# Fitting a minibinder to a bacterial FMN-binding protein

How does a small helical protein cover a surface where greasy and polar groups sit side by side? This site, on a bacterial pyridoxamine 5'-phosphate oxidase-related FMN-binding protein, mixes hydrophobic side chains with amides, hydroxyls and exposed backbone. Burying the hydrophobic groups is generally favorable, while polar groups need new partners when they lose their water.

The target sequence: MREVIDFLRANSTVFLATSDKGAARVRPFQFQFEQDGRLWFCTAKSKETYAQLKADNRLELSCCSKDMVTLRLAGTAVLEDDPAVKKRILDGNALVRSIYGAPDNPDFTTFSIDHGRAILFDFSGNPPKTFTF

The starting binder: SEELEREAEELLAEIERLYGKELYEMVKQIFDFFAAVGSFDALRDFKDRMQALVDAGAPKEELEEVVKEVGSYYVVQ

Structure prediction before any mutation:
């Protein structure tokens, strides 16, 4: 699982898929950090992604490195307004802070992926690496 | 393209020198975002806007305003 976390740190723009009443939706998202075995992201309560995850918390993400290593990770979202996590995101990400301002912004929220399955594919000739977390 | 990537890297170095590391990091995140999603026309447009401000000697606040505009529209979901 450390290899997956390190890959996400190096390739933090992911394509996040959600369900919208059975229809697939996908858009870019920014991985923030791993904490307590959870993969943390932020969004706004006013965004369609938040409504979709609230209605159906199943998700999958994908990202690819410059050297063509790919990650696919499937799991479920846990939606939370944890003030400490929100502060950590804003303290560690100047761009996000410039947009939302402060942790108490009512539109600013977070979600985590607390368990799931990940697959790493590369050009090594070896089988894909699988992880359960 | 390689030329666009080189121009972006040169601008990033210039921004860090003139405006500091925080603005450098914000601009780099936007460049990295556009590259990751394959939106190279958007990358070039953003680069050209930022380069024009740098060439004009614009205050940091004007660059930050463009960063916030582009970041809120394209990068922060």
């Amino acid at each position: 699982m450390r290899e997956v976390i390190d890959f996400l740190r190096a390739n933090s723009t992911v394509f996040l898929a959600t369900s919208d009443k059975g229809a697939a939706r996908v858009r870019p998202f920014q991985f923030q950090f791993e904490q307590d075995g959870r993969l943390w992201f932020c969004t706004a309560k006013s965004k369609e992604t938040y409504a979709q995850l609230k209605a159906d918390n199943r998700l999958e993400l994908s990202c690819c490195s410059k050297d063509m290593v790919t990650l696919r990770l499937a799991g479920t979202a846990v939606l939370e307004d944890d003030p400490a996590v929100k502060k950590r995101i804003l303290d560690g990400n100047a761009l996000v802070r410039s947009i939302y301002g402060a942790p108490d912004n009512p539109d600013f929220t977070t979600f985590s992926i607390d368990h799931g399955r990940a697959i790493l594919f590369d050009f090594s000739g070896n089988p894909p690496k699988t992880f359960t977390f | 393209s390689e030329e666009l990537e080189r121009e972006a890297e040169e601008l990033l170095a210039e921004i860090e020198r003139l405006y500091g590391k925080e603005l450098y990091e914000m601009v780099k995140q936007i460049f990295d975002f556009f590259a990751a999603v394959g939106s190279f026309d958007a990358l070039r447009d953003f680069k050209d806007r930022m380069q024009a401000l740098v060439d004009a000697g614009a205050p940091k606040e004007e660059l930050e305003e463009v960063v916030k505009e582009v970041g809120s529209y394209y990068v922060v979901q």

The binder's second helix lies across target strand residues T13, F15 and P28 and reaches target helix residues A94 and L95. Its fourth helix and tail meet the target around I99, Y100 and T43.

All structures and binding effects described here are computed predictions, and none has been measured. Each trial makes one change to the binder and is compared with the baseline, the best design so far.

## 1. What does V37→W do in helix 2?

Result: The modelled interface deteriorates, and valine stays. Valine rests against target F15 and P28. Tryptophan keeps those contacts and also reaches R27, so touching more of the target is not enough. Its large ring may be awkward to accommodate against these strands.

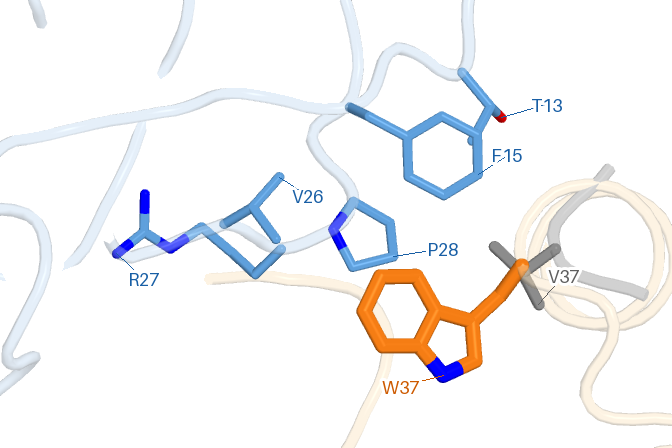
V37→W, with the old side chain in gray, the new one in orange and target residues including F15, R27 and P28 in blue. These views use one predicted model apiece and draw its polar contacts as dashes; a bond that most other predictions lack is treated as absent in the text.

## 2. How does K68→R fare in helix 4?

Result: The modelled interface improves, and R68 enters the baseline. Lysine only grazes target S98 and I99, whereas arginine settles against S98. Both are positively charged, so the gain probably comes from fuller contact with this target helix.

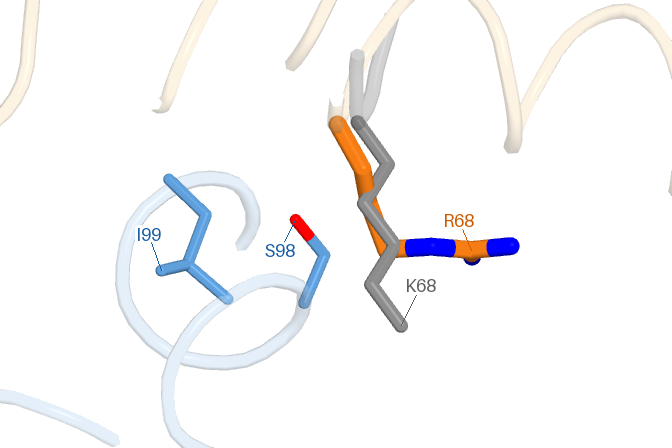
K68→R beside target S98 and I99.

## 3. What happens with Q77→S at the end of the tail?

Result: The modelled interface holds about level, so Q77 remains. Serine gives up glutamine's contact with target R27 but hydrogen bonds to the backbone of P28. Contact with target F29 and the backbone hydrogen bond to T43 persist, and the loss and gain may simply cancel.

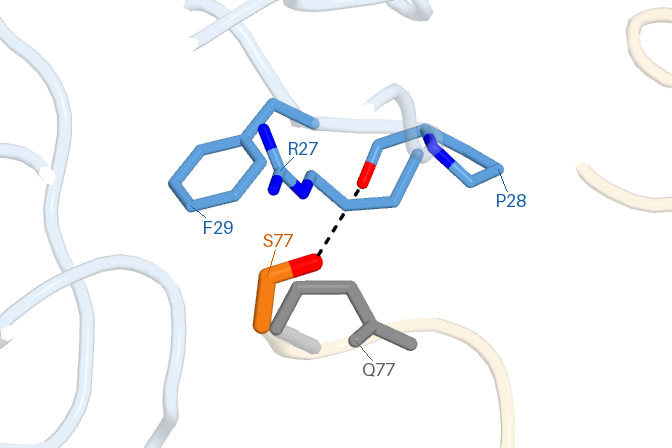
Q77→S with target R27, P28 and F29.

## 4. What comes of Q29→N in helix 2?

Result: This change improves the modelled interface and is carried forward. In the baseline, glutamine leans on target L95. Asparagine, one carbon shorter, does the same while hydrogen bonding to target Q30 and N93. Its amide seems well placed to link a target strand with a target loop.

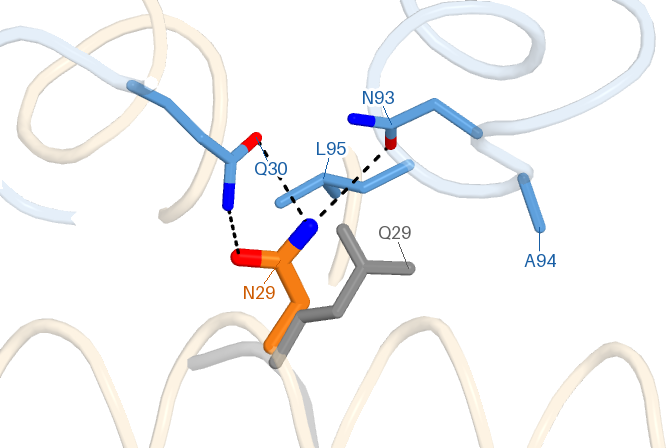
Q29→N among target Q30, N93, A94 and L95.

## 5. How does the interface respond to V37→A?

Result: The modelled interface improves greatly, and A37 joins the baseline. Alanine keeps valine's contact with target P28 and lets go of F15. Elsewhere, binder F33 gains target F29 and Q30, and binder R68 gains I99, while binder V76 loses L95 and I99. A smaller side chain here plausibly lets helix 2 settle so that F33 sits more fully against the strands.

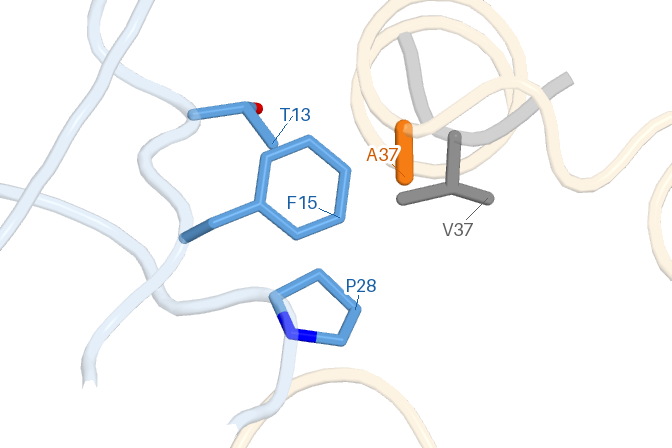
V37→A facing target T13, F15 and P28.

## 6. With A37 in place, what does N29→Q do?

Result: The modelled interface deteriorates, so N29 is kept. Glutamine still touches target L95 and hydrogen bonds to N93, but the bond to Q30 disappears, as does binder M26's contact with target S98. The amide is the same, which points to side-chain length as the difference.

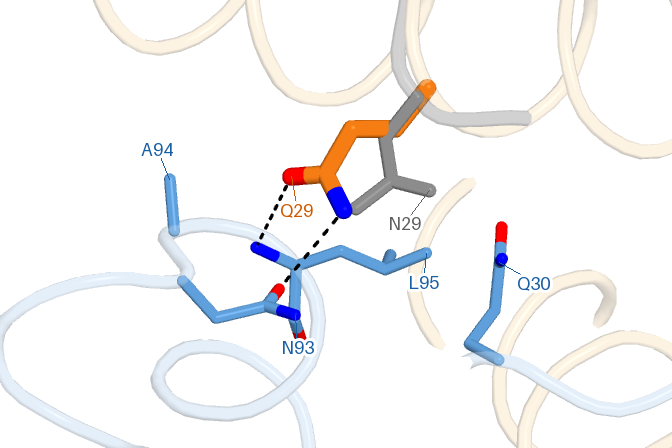
N29→Q near target Q30, N93, A94 and L95.

## 7. What is the effect of F33→L in helix 2?

Result: The modelled interface deteriorates sharply, and F33 stays. Phenylalanine spreads over target T13, P28, F29 and Q30, while leucine merely brushes T13. Binder A37 shifts from target P28 to F15, binder R68 loses I99, and binder V76 loses a backbone hydrogen bond to target K47. Hydrophobicity alone apparently cannot replace the broad, flat ring.

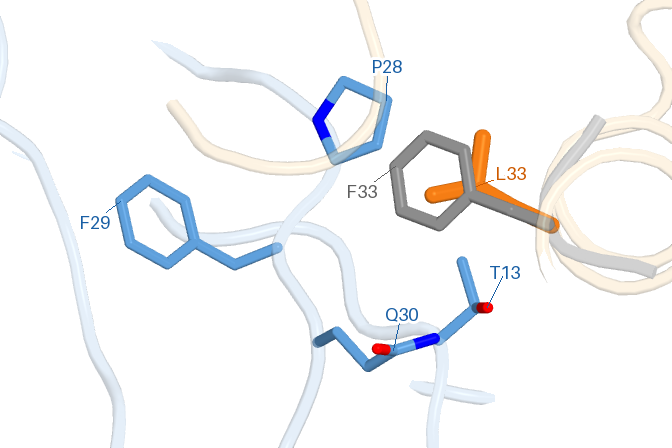
F33→L against target T13, P28, F29 and Q30.

## 8. Where does V67→N in helix 4 lead?

Result: With asparagine the modelled interface deteriorates, and valine is retained. Either residue makes only glancing contact with target L95, so the contacts do not explain the outcome. Asparagine's general reluctance to sit in a helix is one possibility.

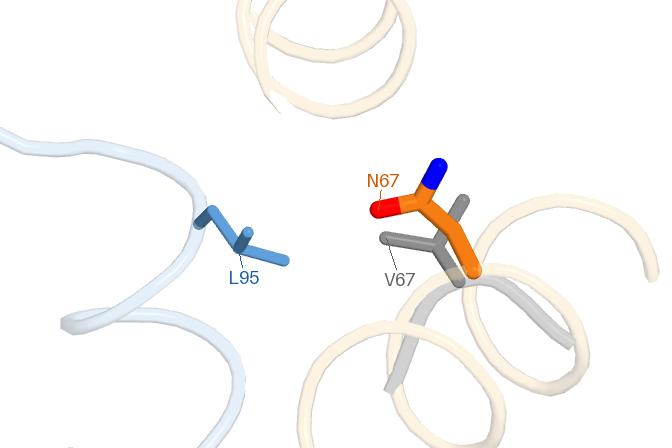
V67→N near target L95.

## 9. How does V76→I play out in the tail?

Result: The modelled interface is essentially unchanged, and the baseline keeps V76. Both side chains lie against target T43 and Y100, with the same backbone hydrogen bond to K47. There seems to be room for an extra carbon but no reward for it.

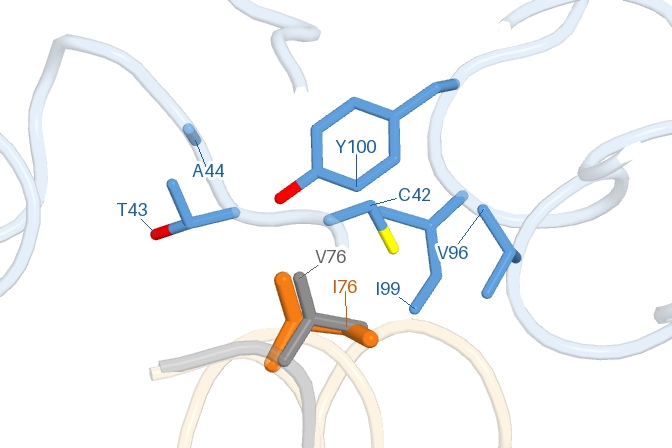
V76→I amid target residues including T43, I99 and Y100.

## 10. What follows from F33→N?

Result: The change causes a large deterioration in the modelled interface and is dropped. Asparagine hydrogen bonds to target T13 but gives up the ring's packing across T13, P28, F29 and Q30. Binder A37 picks up target F15, binder V76 trades T43 for I99, and binder Q77 loses its backbone hydrogen bond to target T49. As with leucine, the missing aromatic surface is the likely cost.

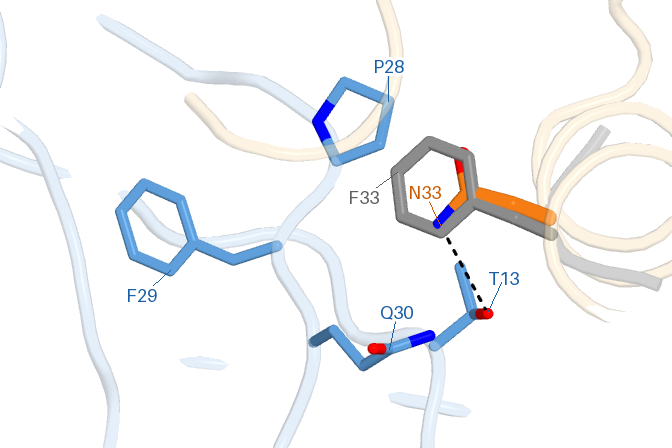
F33→N with target T13, P28, F29 and Q30.

## 11. What does F40→W do in helix 3?

Result: The modelled interface stays much the same, and F40 remains. Neither ring makes lasting contact with the target, which probably explains why the extra bulk matters so little.

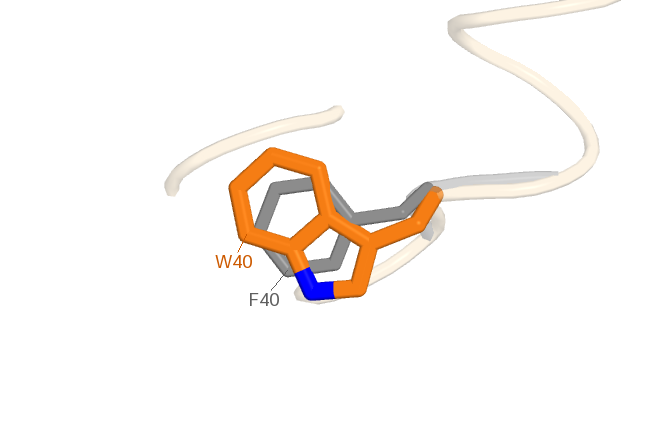
F40→W, with no target residue close enough to be drawn.

## 12. How does D32→E fare in helix 2?

Result: There is no appreciable change in the modelled interface, so D32 stays. Aspartate and glutamate both just skim target T13. The longer side chain keeps the same charge and finds no new partner.

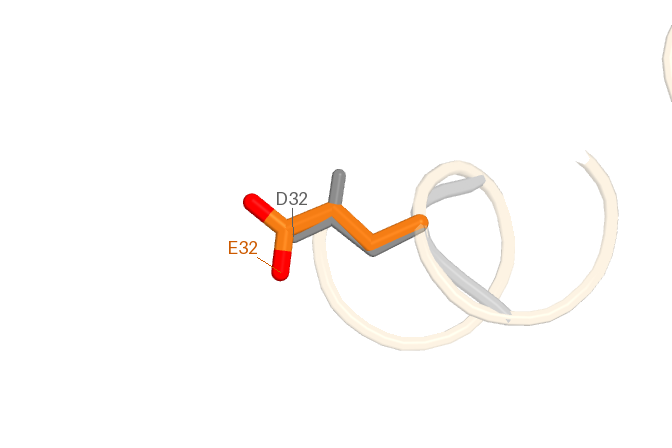
D32→E, with no target residue near enough to appear.

## 13. What happens with N29→L?

Result: The modelled interface deteriorates severely, and N29 keeps its place. Leucine preserves the contact with target L95 but cannot form the side-chain hydrogen bonds to Q30 and N93. Binder M26 also loses target S98. Leucine is roughly asparagine's shape, so the polar amide appears to be what matters.

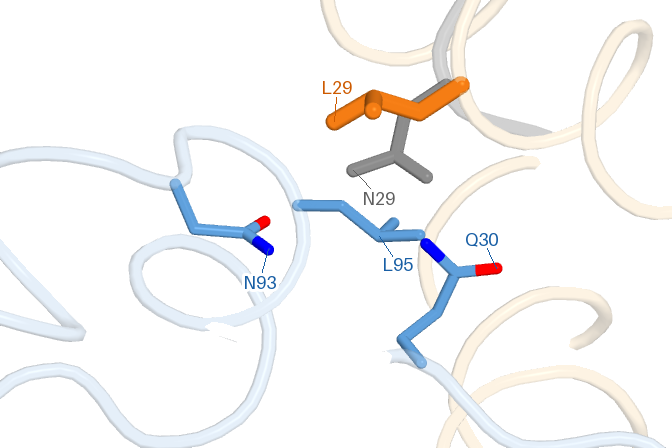
N29→L beside target Q30, N93 and L95.

## 14. What comes of A36→T in helix 2?

Result: Threonine makes the modelled interface deteriorate greatly, and alanine is kept. Both residues touch target T13, but with threonine binder F33 loses target F29, and binder V76 moves from target T43 to I99. The branched side chain may wedge helix 2 out of position, and it also suits a helix less well than alanine.

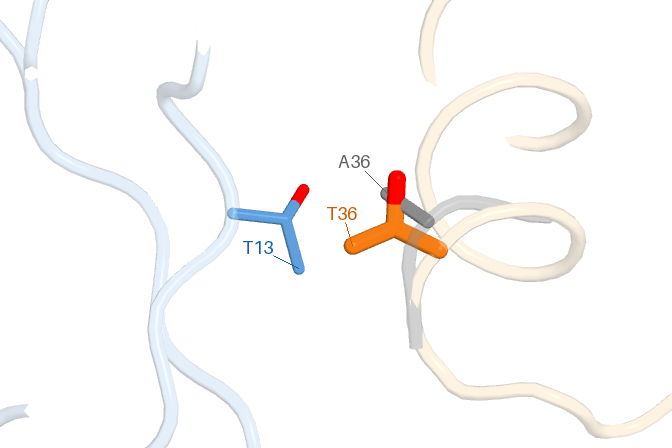
A36→T next to target T13.

## 15. How does the interface respond to R68→Q?

Result: The modelled interface holds steady, leaving R68 in the baseline. Arginine lies against target S98 and I99. Glutamine loses I99 but stays on S98, hydrogen bonding to its side chain and backbone. Engaging that serine seems to count for more than carrying a positive charge.

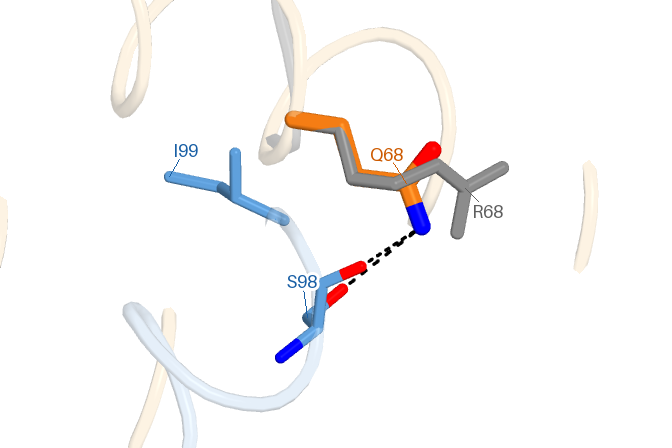
R68→Q alongside target S98 and I99.

## 16. What is the effect of E22→Y in helix 2?

Result: The modelled interface deteriorates, and E22 is retained. Glutamate forms a salt bridge with target R97, which tyrosine exchanges for contact with A94. Resting a ring on so small a side chain apparently does not repay the lost charge pair.

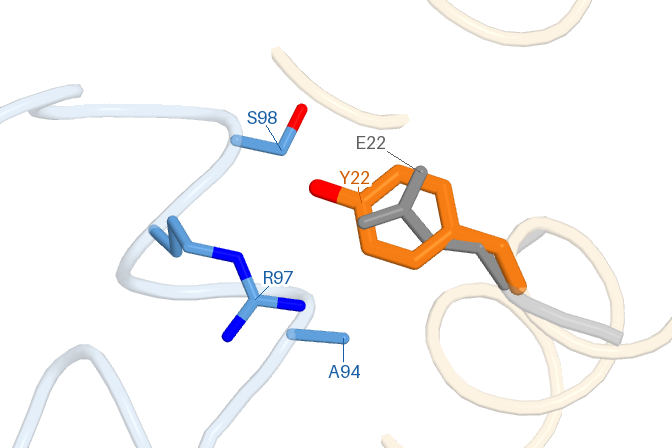
E22→Y near target A94, R97 and S98.

## 17. Where does N29→W lead?

Result: The modelled interface deteriorates steeply, so the baseline keeps N29. Tryptophan presses against target Q30 and L95, but the hydrogen bonds to Q30 and N93 vanish. Binder M26 loses target S98 and binder R68 loses I99, suggesting that the bulk also disturbs the fit along the target helix.

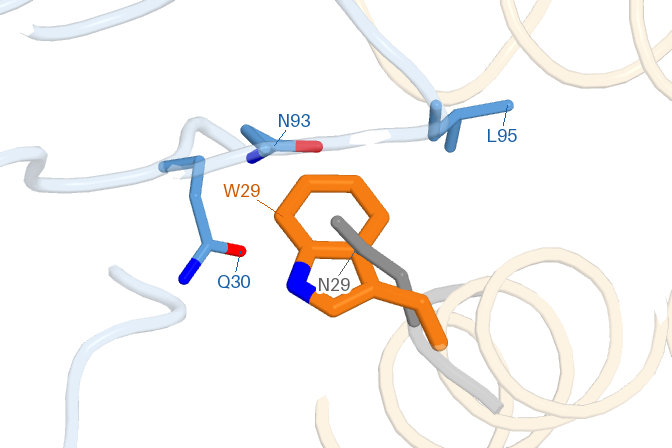
N29→W among target Q30, N93 and L95.

## The best design and what this target wants

The best design of the series combines K68→R, Q29→N and V37→A. Its modelled interface is greatly improved over the start and is predicted with confidence.

Its sequence: SEELEREAEELLAEIERLYGKELYEMVKNIFDFFAAAGSFDALRDFKDRMQALVDAGAPKEELEEVVREVGSYYVVQ

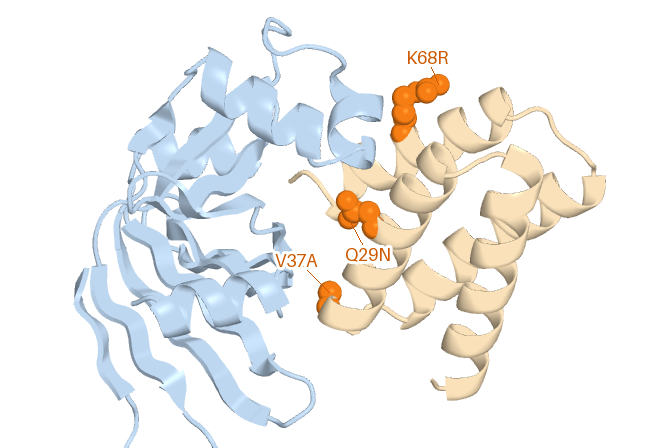
The whole final complex, with the target in pale blue, the binder in pale orange and the side chains changed by Q29→N, V37→A and K68→R as orange spheres.

The predictions favor a binder whose second helix carries the interface. They call for an aromatic ring at binder position 33 to cover target T13, P28, F29 and Q30, with small side chains nearby at binder positions 36 and 37. At binder position 29 they favor asparagine's short amide, linking target Q30 and N93, and at position 22 an acid to pair with target R97.

On helix 4, the predictions prefer valine to asparagine at position 67, and a side chain at 68 that engages target S98, whether arginine or glutamine. Binder positions 32, 40, 76 and 77 each tolerate the one alternative tried.

The changes to avoid, by these predictions, are added bulk at binder positions 36 or 37, a smaller nonaromatic residue at 33, a longer or hydrophobic side chain at 29, and loss of the salt bridge at 22.